Q: How can a helical minibinder grip a site where exposed tyrosines and greasy side chains lie beside acidic loops? The target is an SCP-like protein from the hookworm Ancylostoma caninum.

Target sequence: MLSKVVILFLCVGNSLAKGISCDGGTLTRAVRLEIIKQHRLQSHILKWDCELEKKAASAFDKLDDGEVDTDKIKIDSRHVNDYTYLSHGDMKTDVEGALYYWSKKQDLKSYENMIDPKNQNIGCAYKFVEPMGHLVCIYV

Starting binder: SKAQQLYVRADVDLEKADKLAGTKTKGKVVEAKAKLAEAEALIDEAEANGGDKELYKQAYKLLLQVMTLIRQVIDIEAALNN

Predicted complex (target, then binder):
């Protein structure tokens, strides 16, 4: 089946172009897409914003000295979700855990950001500092 | 506050770790309980002082140490039971 091998190679090449790319971000294309898809499951369509991702990462500037510092983002903290918990050793799993936690209304402000139709854009950043995984998302 | 949110999760997780603990990990649970109690006292003091951010930060750092001890208990006991 020579044609099957050639078709697979071409399809793999084309499929690898899919995703949400950002230069210098802390997330992968697949993880950004997963975040967008999880919001669509809540009936909320958001556009990924790479500049919001960069701003979210600023909350980690002094993370080794303590906690995530959302005041560094210089956006009203009501539009910022953060999550810190024991890491599963994997970025994607930790991000999924954070989205799940917010979607279960464990923190009502965070859930409200996920579903508020006035929010049209999202950018997130992730950092691991043993033993914790940290996720910060900005909604605008 | 982030300290209050982490405290609630740490308290529940430490109770689970305490039930899991054996001879090699009981000392870690004792240490974690002491740090959890100290963090609770700092949170209470912060609230009594109008939400003192420095006291919340101190409590949060203790709670990170509690979470590290919990992780150690879980990992050691998993290795011993597998």
């Amino acid at each position: 089946m020579l044609s099957k091998v050639v078709i697979l190679f071409l399809c793999v090449g084309n499929s690898l172009a899919k995703g949400i790319s950002c230069d210098g971000g802390t997330l992968t294309r697949a993880v950004r897409l997963e975040i967008i898809k999880q919001h669509r499951l809540q009936s909320h369509i958001l556009k990924w914003d790479c500049e919001l991702e960069k701003k979210a990462a600023s909350a980690f500037d002094k993370l080794d000295d303590g906690e995530v510092d959302t005041d560094k983002i210089k956006i009203d903290s009501r539009h910022v979700n953060d999550y810190t918990y024991l890491s599963h050793g994997d970025m994607k799993t930790d991000v999924e855990g954070a989205l799940y936690y917010w979607s279960k209304k464990q923190d009502l402000k965070s859930y409200e950001n996920m579903i508020d139709p006035k929010n049209q854009n999202i950018g997130c950043a992730y950092k691991f500092v043993e033993p914790m995984g940290h996720l910060v998302c900005i909604y605008v | 506050s982030k300290a209050q949110q982490l405290y609630v999760r740490a308290d529940v997780d430490l109770e689970k770790a305490d039930k899991l603990a054996g001879t090699k990990t009981k000392g870690k649970v004792v240490e974690a309980k002491a740090k959890l109690a100290e963090a609770e006292a700092l949170i209470d003091e912060a609230e009594a002082n109008g939400g003192d951010k420095e006291l919340y930060k101190q409590a949060y750092k203790l709670l990170l140490q509690v979470m590290t001890l919990i992780r150690q208990v879980i990992d050691i006991e998993a290795a011993l039971n597998n």

A: It must cover nonpolar surface while leaving polar groups with partners or access to water. All structures and outcomes here are computed predictions rather than experimental measurements. Initially, the binder's first helix sets K2, R9 and D13 against the target's V68, D82, Y83, Y85 and Y101. Its third helix brings Y60, L64, M67 and R71 to the target's E67, M132, Y85, L86 and S87.

Q: What happens when the starting binder takes R9A+R71P?

A: It ranks lower, with no reliable placement on the target. R9 hydrogen-bonds to target Y83 and lies against target Y83, Y85 and Y101, a surface alanine is too short to cover. Proline removes the side chain that bonds to the backbone of target S87 and may also distort the third helix.

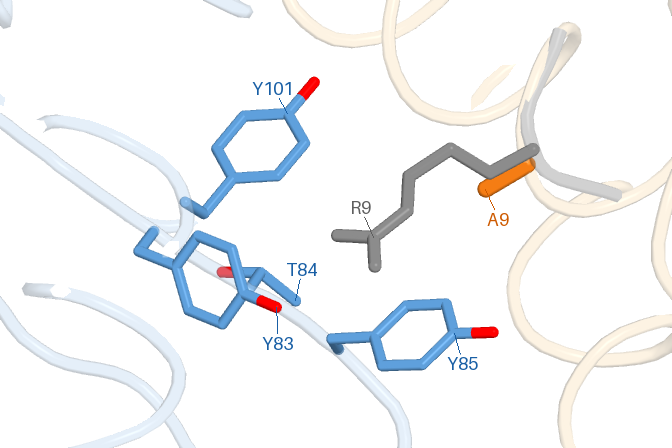
R9A is overlaid on the earlier pose near target Y83, Y85 and Y101, with the old side chain gray, the new one orange and target residues blue. Throughout, dashed lines are the polar contacts of just the one model drawn; the description keeps to bonds found in a majority of the models.

Q: And K2M+R9W?

A: This pair also ranks lower, and its pose is uncertain. Methionine cannot reproduce K2's salt bridge to target D82 or its hydrogen bond to the target V68 backbone. Tryptophan might fit awkwardly among the target's tyrosines, but either substitution could be responsible.

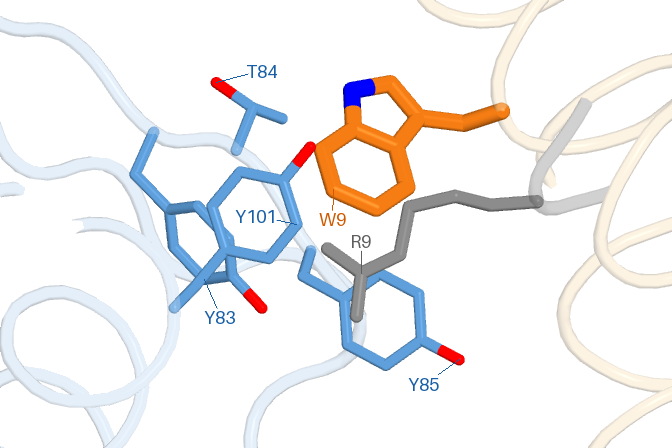
R9W is shown with target Y83, Y85 and Y101.

Q: What does Q5N+K61N do?

A: It is predicted to destabilize the complex, leaving no dependable pose. Q5 only grazes target D107, and K61 target D65 and G66, so the contacts explain little. Asparagine's weak preference for helices may matter.

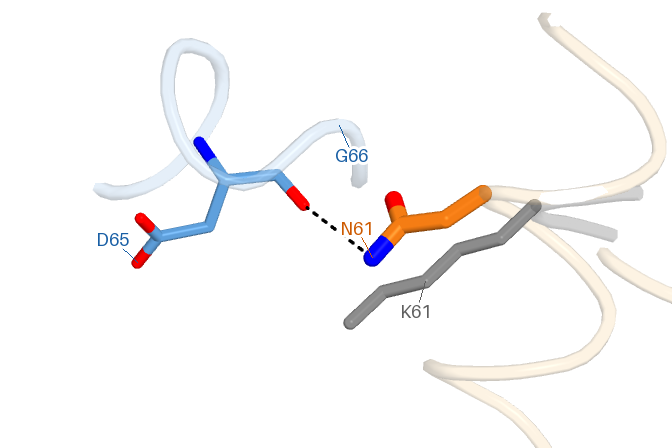
K61N appears beside target D65 and G66.

Q: Suppose Q5N comes with R71W?

A: The design ranks lower and cannot be placed with confidence. Position 5 has little contact to lose, while position 71 trades a flexible donor to the target S87 backbone for a rigid, bulky ring that may not fit.

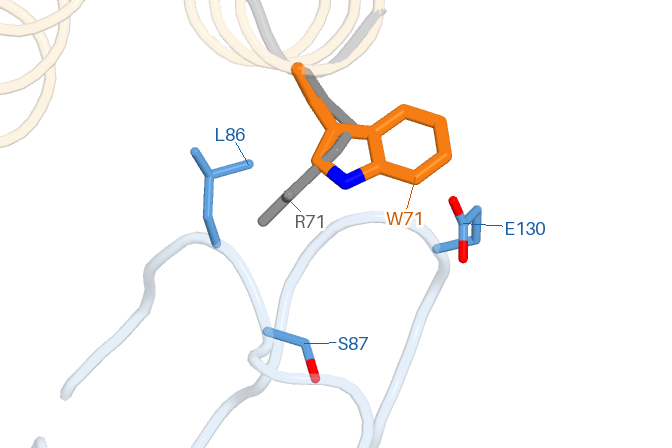
R71W is laid onto the earlier pose near target L86, S87 and E130.

Q: How about Q5K+K57N?

A: The prediction is a less stable complex, again without a trustworthy pose. Lysine near target D107 seems chemically reasonable, but the binder also gives up a positive charge near target E67. Both original contacts are marginal, so the cause is unclear.

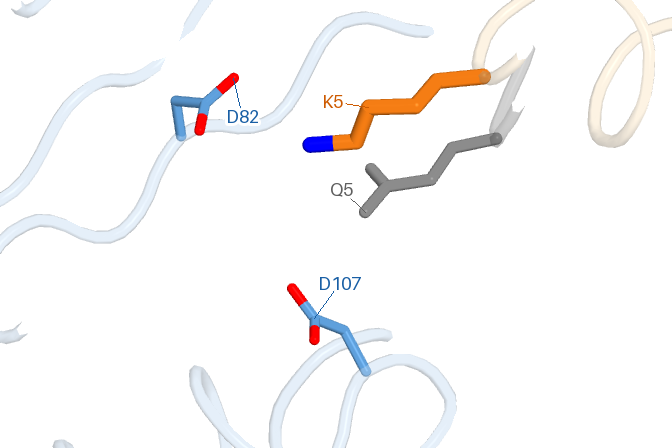
Q5K is drawn with target D82 and D107.

Q: What of K2Q+R9Q?

A: It ranks lower, with the binding arrangement unresolved. Glutamine can hydrogen-bond, but it forms no salt bridge with target D82 and lacks arginine's reach across the target's tyrosines. The starting design remains the running best.

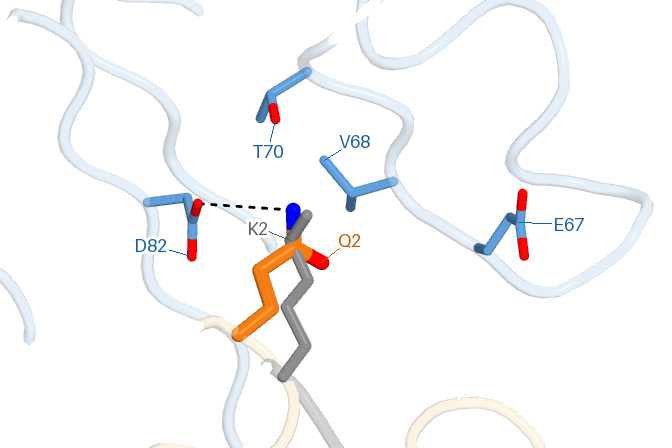
K2Q is shown near target V68, T70 and D82.

Q: Where does M67F+R71K land?

A: It ranks far higher and becomes the running best. F67 meets the same target residues as methionine, Y85, L86 and M132, plausibly filling that nonpolar patch better with its rigid ring. K71 gives up the bond to target S87 and rests against target L86 and P131, which suits lysine's hydrocarbon stem. Neither substitution can take the credit alone.

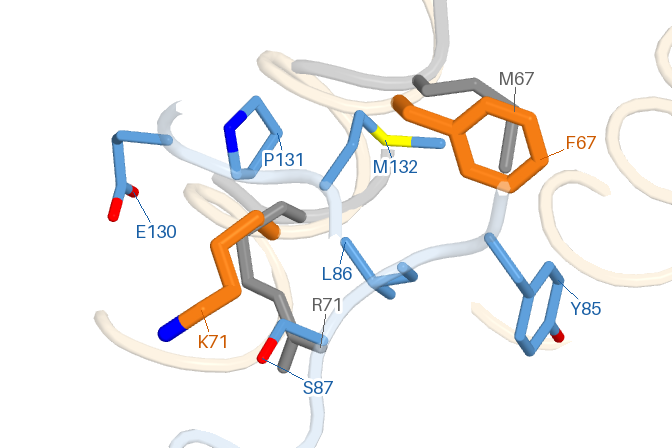
M67F+R71K is shown with target Y85, L86, S87, P131 and M132.

Q: On that background, what does R9M+D13V do?

A: It is predicted to destabilize the complex. M9 still covers the target's tyrosines and V13 still touches target Y85, but the hydrogen bonds to target Y83 and Y85 disappear. Binder F67 also loses contact with target Y85. Greasy contact apparently does not repay these losses.

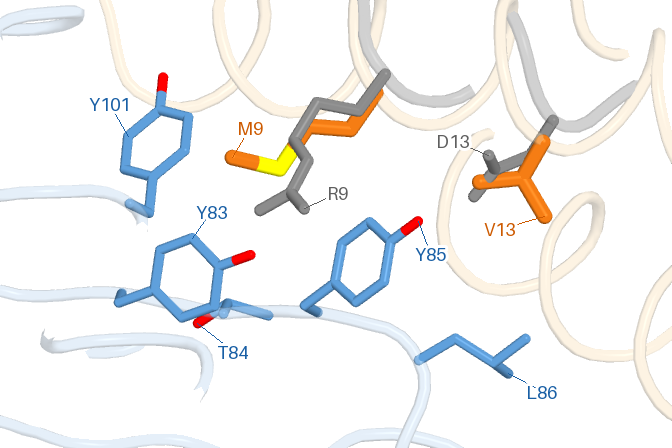
R9M+D13V appears against target Y83, Y85 and Y101.

Q: And R9F+D13E at the same positions?

A: That ranks higher and is carried forward. F9 lies against target Y83, Y85 and Y101, while E13 preserves the hydrogen bond to target Y85. Binder K2 gains a hydrogen bond to target T70. The bond to target Y83 and F67's contact with target Y85 vanish here too, so neither seems essential. Aromatic contact at 9, the retained acceptor at 13, or both may make the difference.

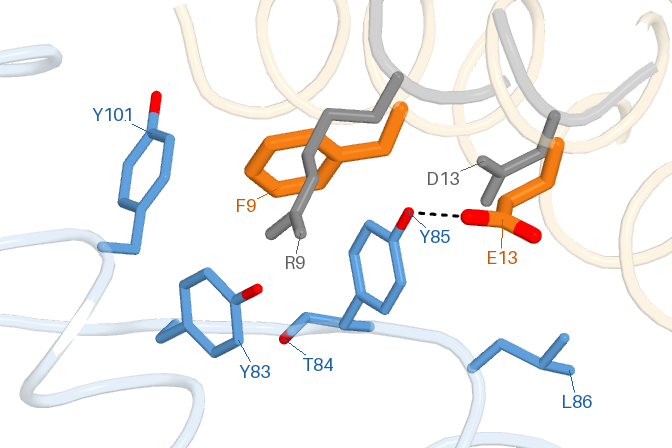
R9F+D13E is drawn with target Y83, Y85 and Y101.

Q: What follows from K2Y+Q5Y?

A: The design ranks lower, and its pose shifts. Y2 exchanges the bond to target T70 for one to target H134 and contact with target L63, G66 and V68, while Y5 finds no lasting partner. Binder F9 leaves target Y83 and Y101 for M132, E13 loses its bond to target Y85, and binder K53 approaches the like-charged target K62. The new contacts seem a poor trade.

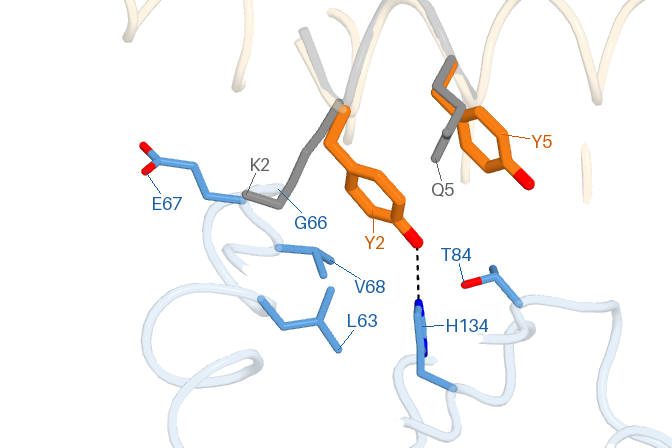
K2Y+Q5Y is shown near target L63, G66, V68 and H134, with the old binder laid onto the new pose.

Q: How does K61H+F67W fare?

A: It ranks below the running best and adopts a different pose. H61 hydrogen-bonds to target D65, which lysine only brushes. W67 keeps target L86 but swaps target M132 for P131, suggesting that the larger ring cannot sit where phenylalanine does.

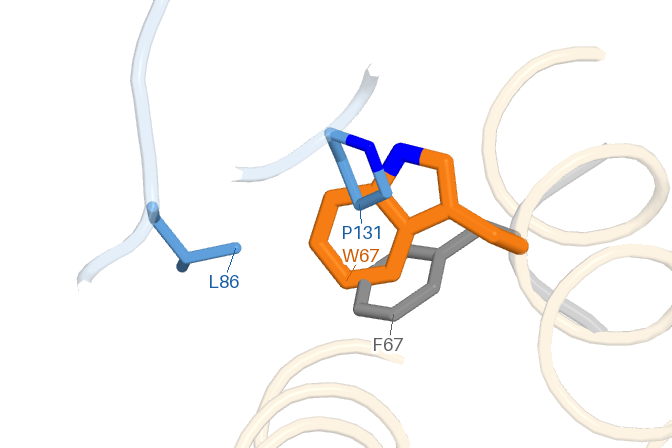
F67W appears with target L86 and P131, the old binder overlaid on the new pose.

Q: What about F9V+L64D?

A: It is predicted to destabilize the complex greatly, and no credible pose emerges. Valine offers the target's tyrosines much less surface than phenylalanine. Aspartate puts a charge where leucine meets target G66 and M132, probably an unfavorable burial close to an acidic loop.

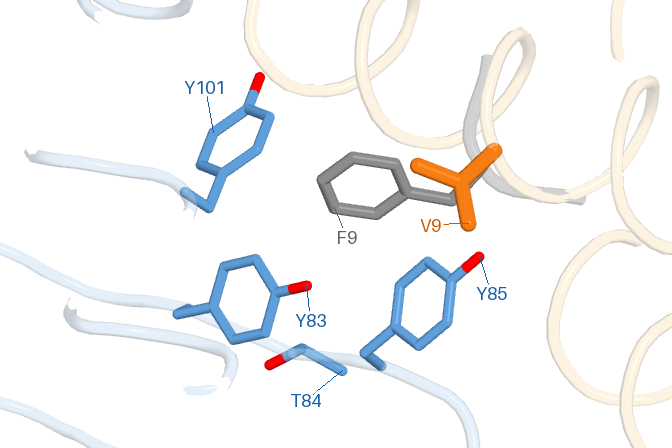
F9V is overlaid on the earlier pose beside target Y83, Y85 and Y101.

Q: And L6K+K57R?

A: This step ranks lower. K6 makes firmer contact with target T84 than leucine does, and position 57 goes from skimming target E67 to skimming D65. Binder K2 loses its hydrogen bond to target T70, which may be the real cost.

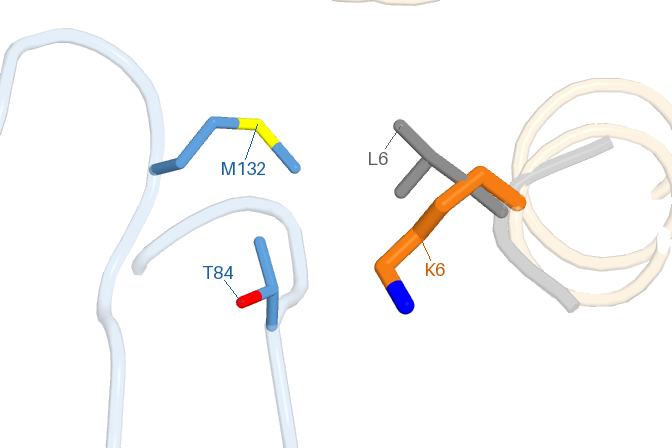
L6K is shown with target T84 and M132.

Q: What is the effect of Y7F+Y60F?

A: It is predicted to stabilize the complex and becomes the running best. Position 7 has no persistent target contact either way. Position 60 moves from target G66 and E67 onto V68 and T84, whose methyl groups plausibly suit a ring without a hydroxyl. Binder K2 settles against target V68 and D82, and L6 against target T84, although L64 leaves target M132. The contacts point to F60, but an indirect contribution from F7 remains possible.

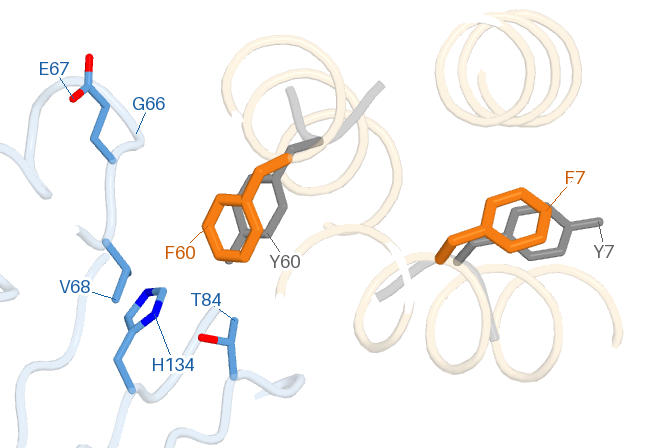
Y7F+Y60F is shown with target G66, E67, V68 and T84.

Q: What does L64H+K71R bring?

A: It ranks lower. H64 leaves target G66 to touch P131 and bond to the E130 backbone. R71 regains the bond to target S87 but lacks lysine's contact with L86. Binder K2 and F60 both lose target V68, and K57 loses a salt bridge to target E67. The added hydrogen bonds apparently do not compensate.

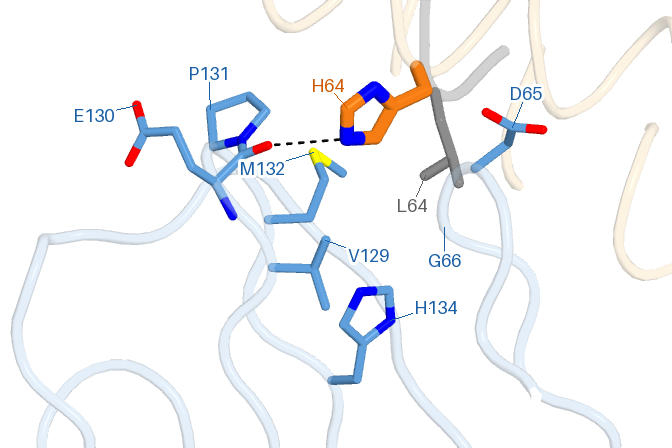
L64H is drawn near target G66, E130 and P131.

Q: How does L6V+I74V compare?

A: It ranks far lower. V6 still touches target T84, and position 74 loses only a faint contact with target L86. Binder K2 trades target T70 for a salt bridge to D82 and a hydrogen bond to T84, while Q5 bonds to the target D82 backbone. These changes do not explain so large a drop, though smaller side chains could loosen the binder's own packing.

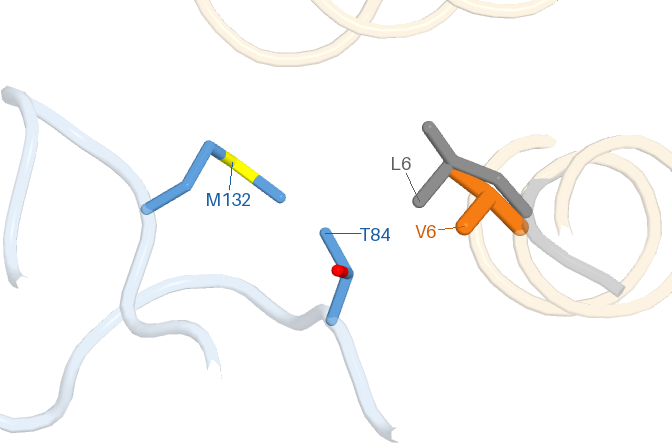
L6V appears beside target T84 and M132.

Q: And Q5P+F9Q?

A: A large destabilization is predicted. Proline loses Q5's glancing contacts and probably disturbs the first helix. Q9 keeps target Y83 and Y85 but loses Y101. The third helix gains some contacts, yet K2's bond to target T70 disappears, along with the salt bridges from binder K53 and K57 to target D71 and E67.

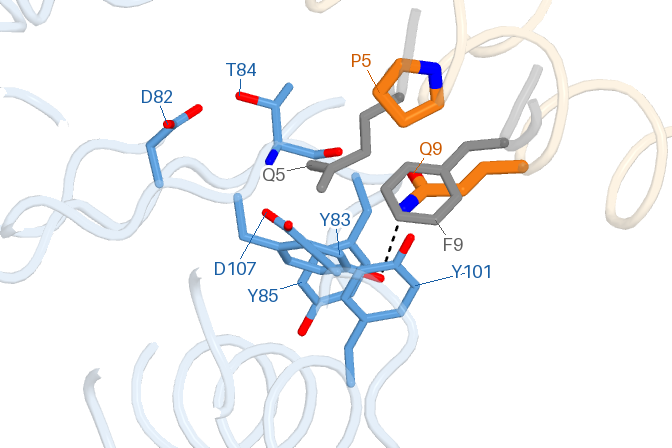
Q5P+F9Q is shown with target D82, Y83, Y85 and Y101.

Q: Which design is best overall?

A: The one carrying M67F+R71K, R9F+D13E and Y7F+Y60F. It ranks far higher than the start, and its interface is predicted with confidence.

Final binder: SKAQQLFVFADVELEKADKLAGTKTKGKVVEAKAKLAEAEALIDEAEANGGDKELYKQAFKLLLQVFTLIKQVIDIEAALNN

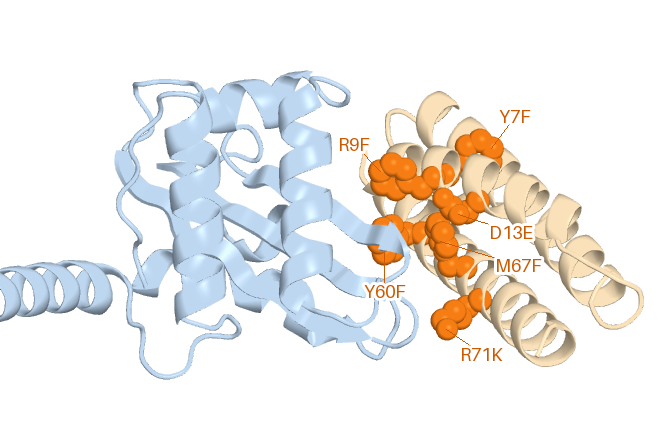
The final complex shows the target in pale blue and the binder in pale orange, with side chains that differ from the start as orange spheres.

Q: What does this target want from a binder?

A: The predictions favor phenylalanine at binder position 9 against target Y83, Y85 and Y101, at 60 against V68 and T84, and at 67 against L86 and M132. They also favor leucines at 6 and 64, beside target T84 and G66, and a lysine stem at 71 along target L86 and P131.

Around these, the favored design has an acceptor at 13 for target Y85, lysine at 2 for target T70, and lysines at 53, 57 and 61 for the target's acidic D71 and E67.

The predictions discourage helix prolines, tryptophan at 9, 67 or 71, small residues at 9, polar residues at 64, and valines at 6 and 74. Because every step pairs substitutions, these preferences describe combinations more securely than single residues.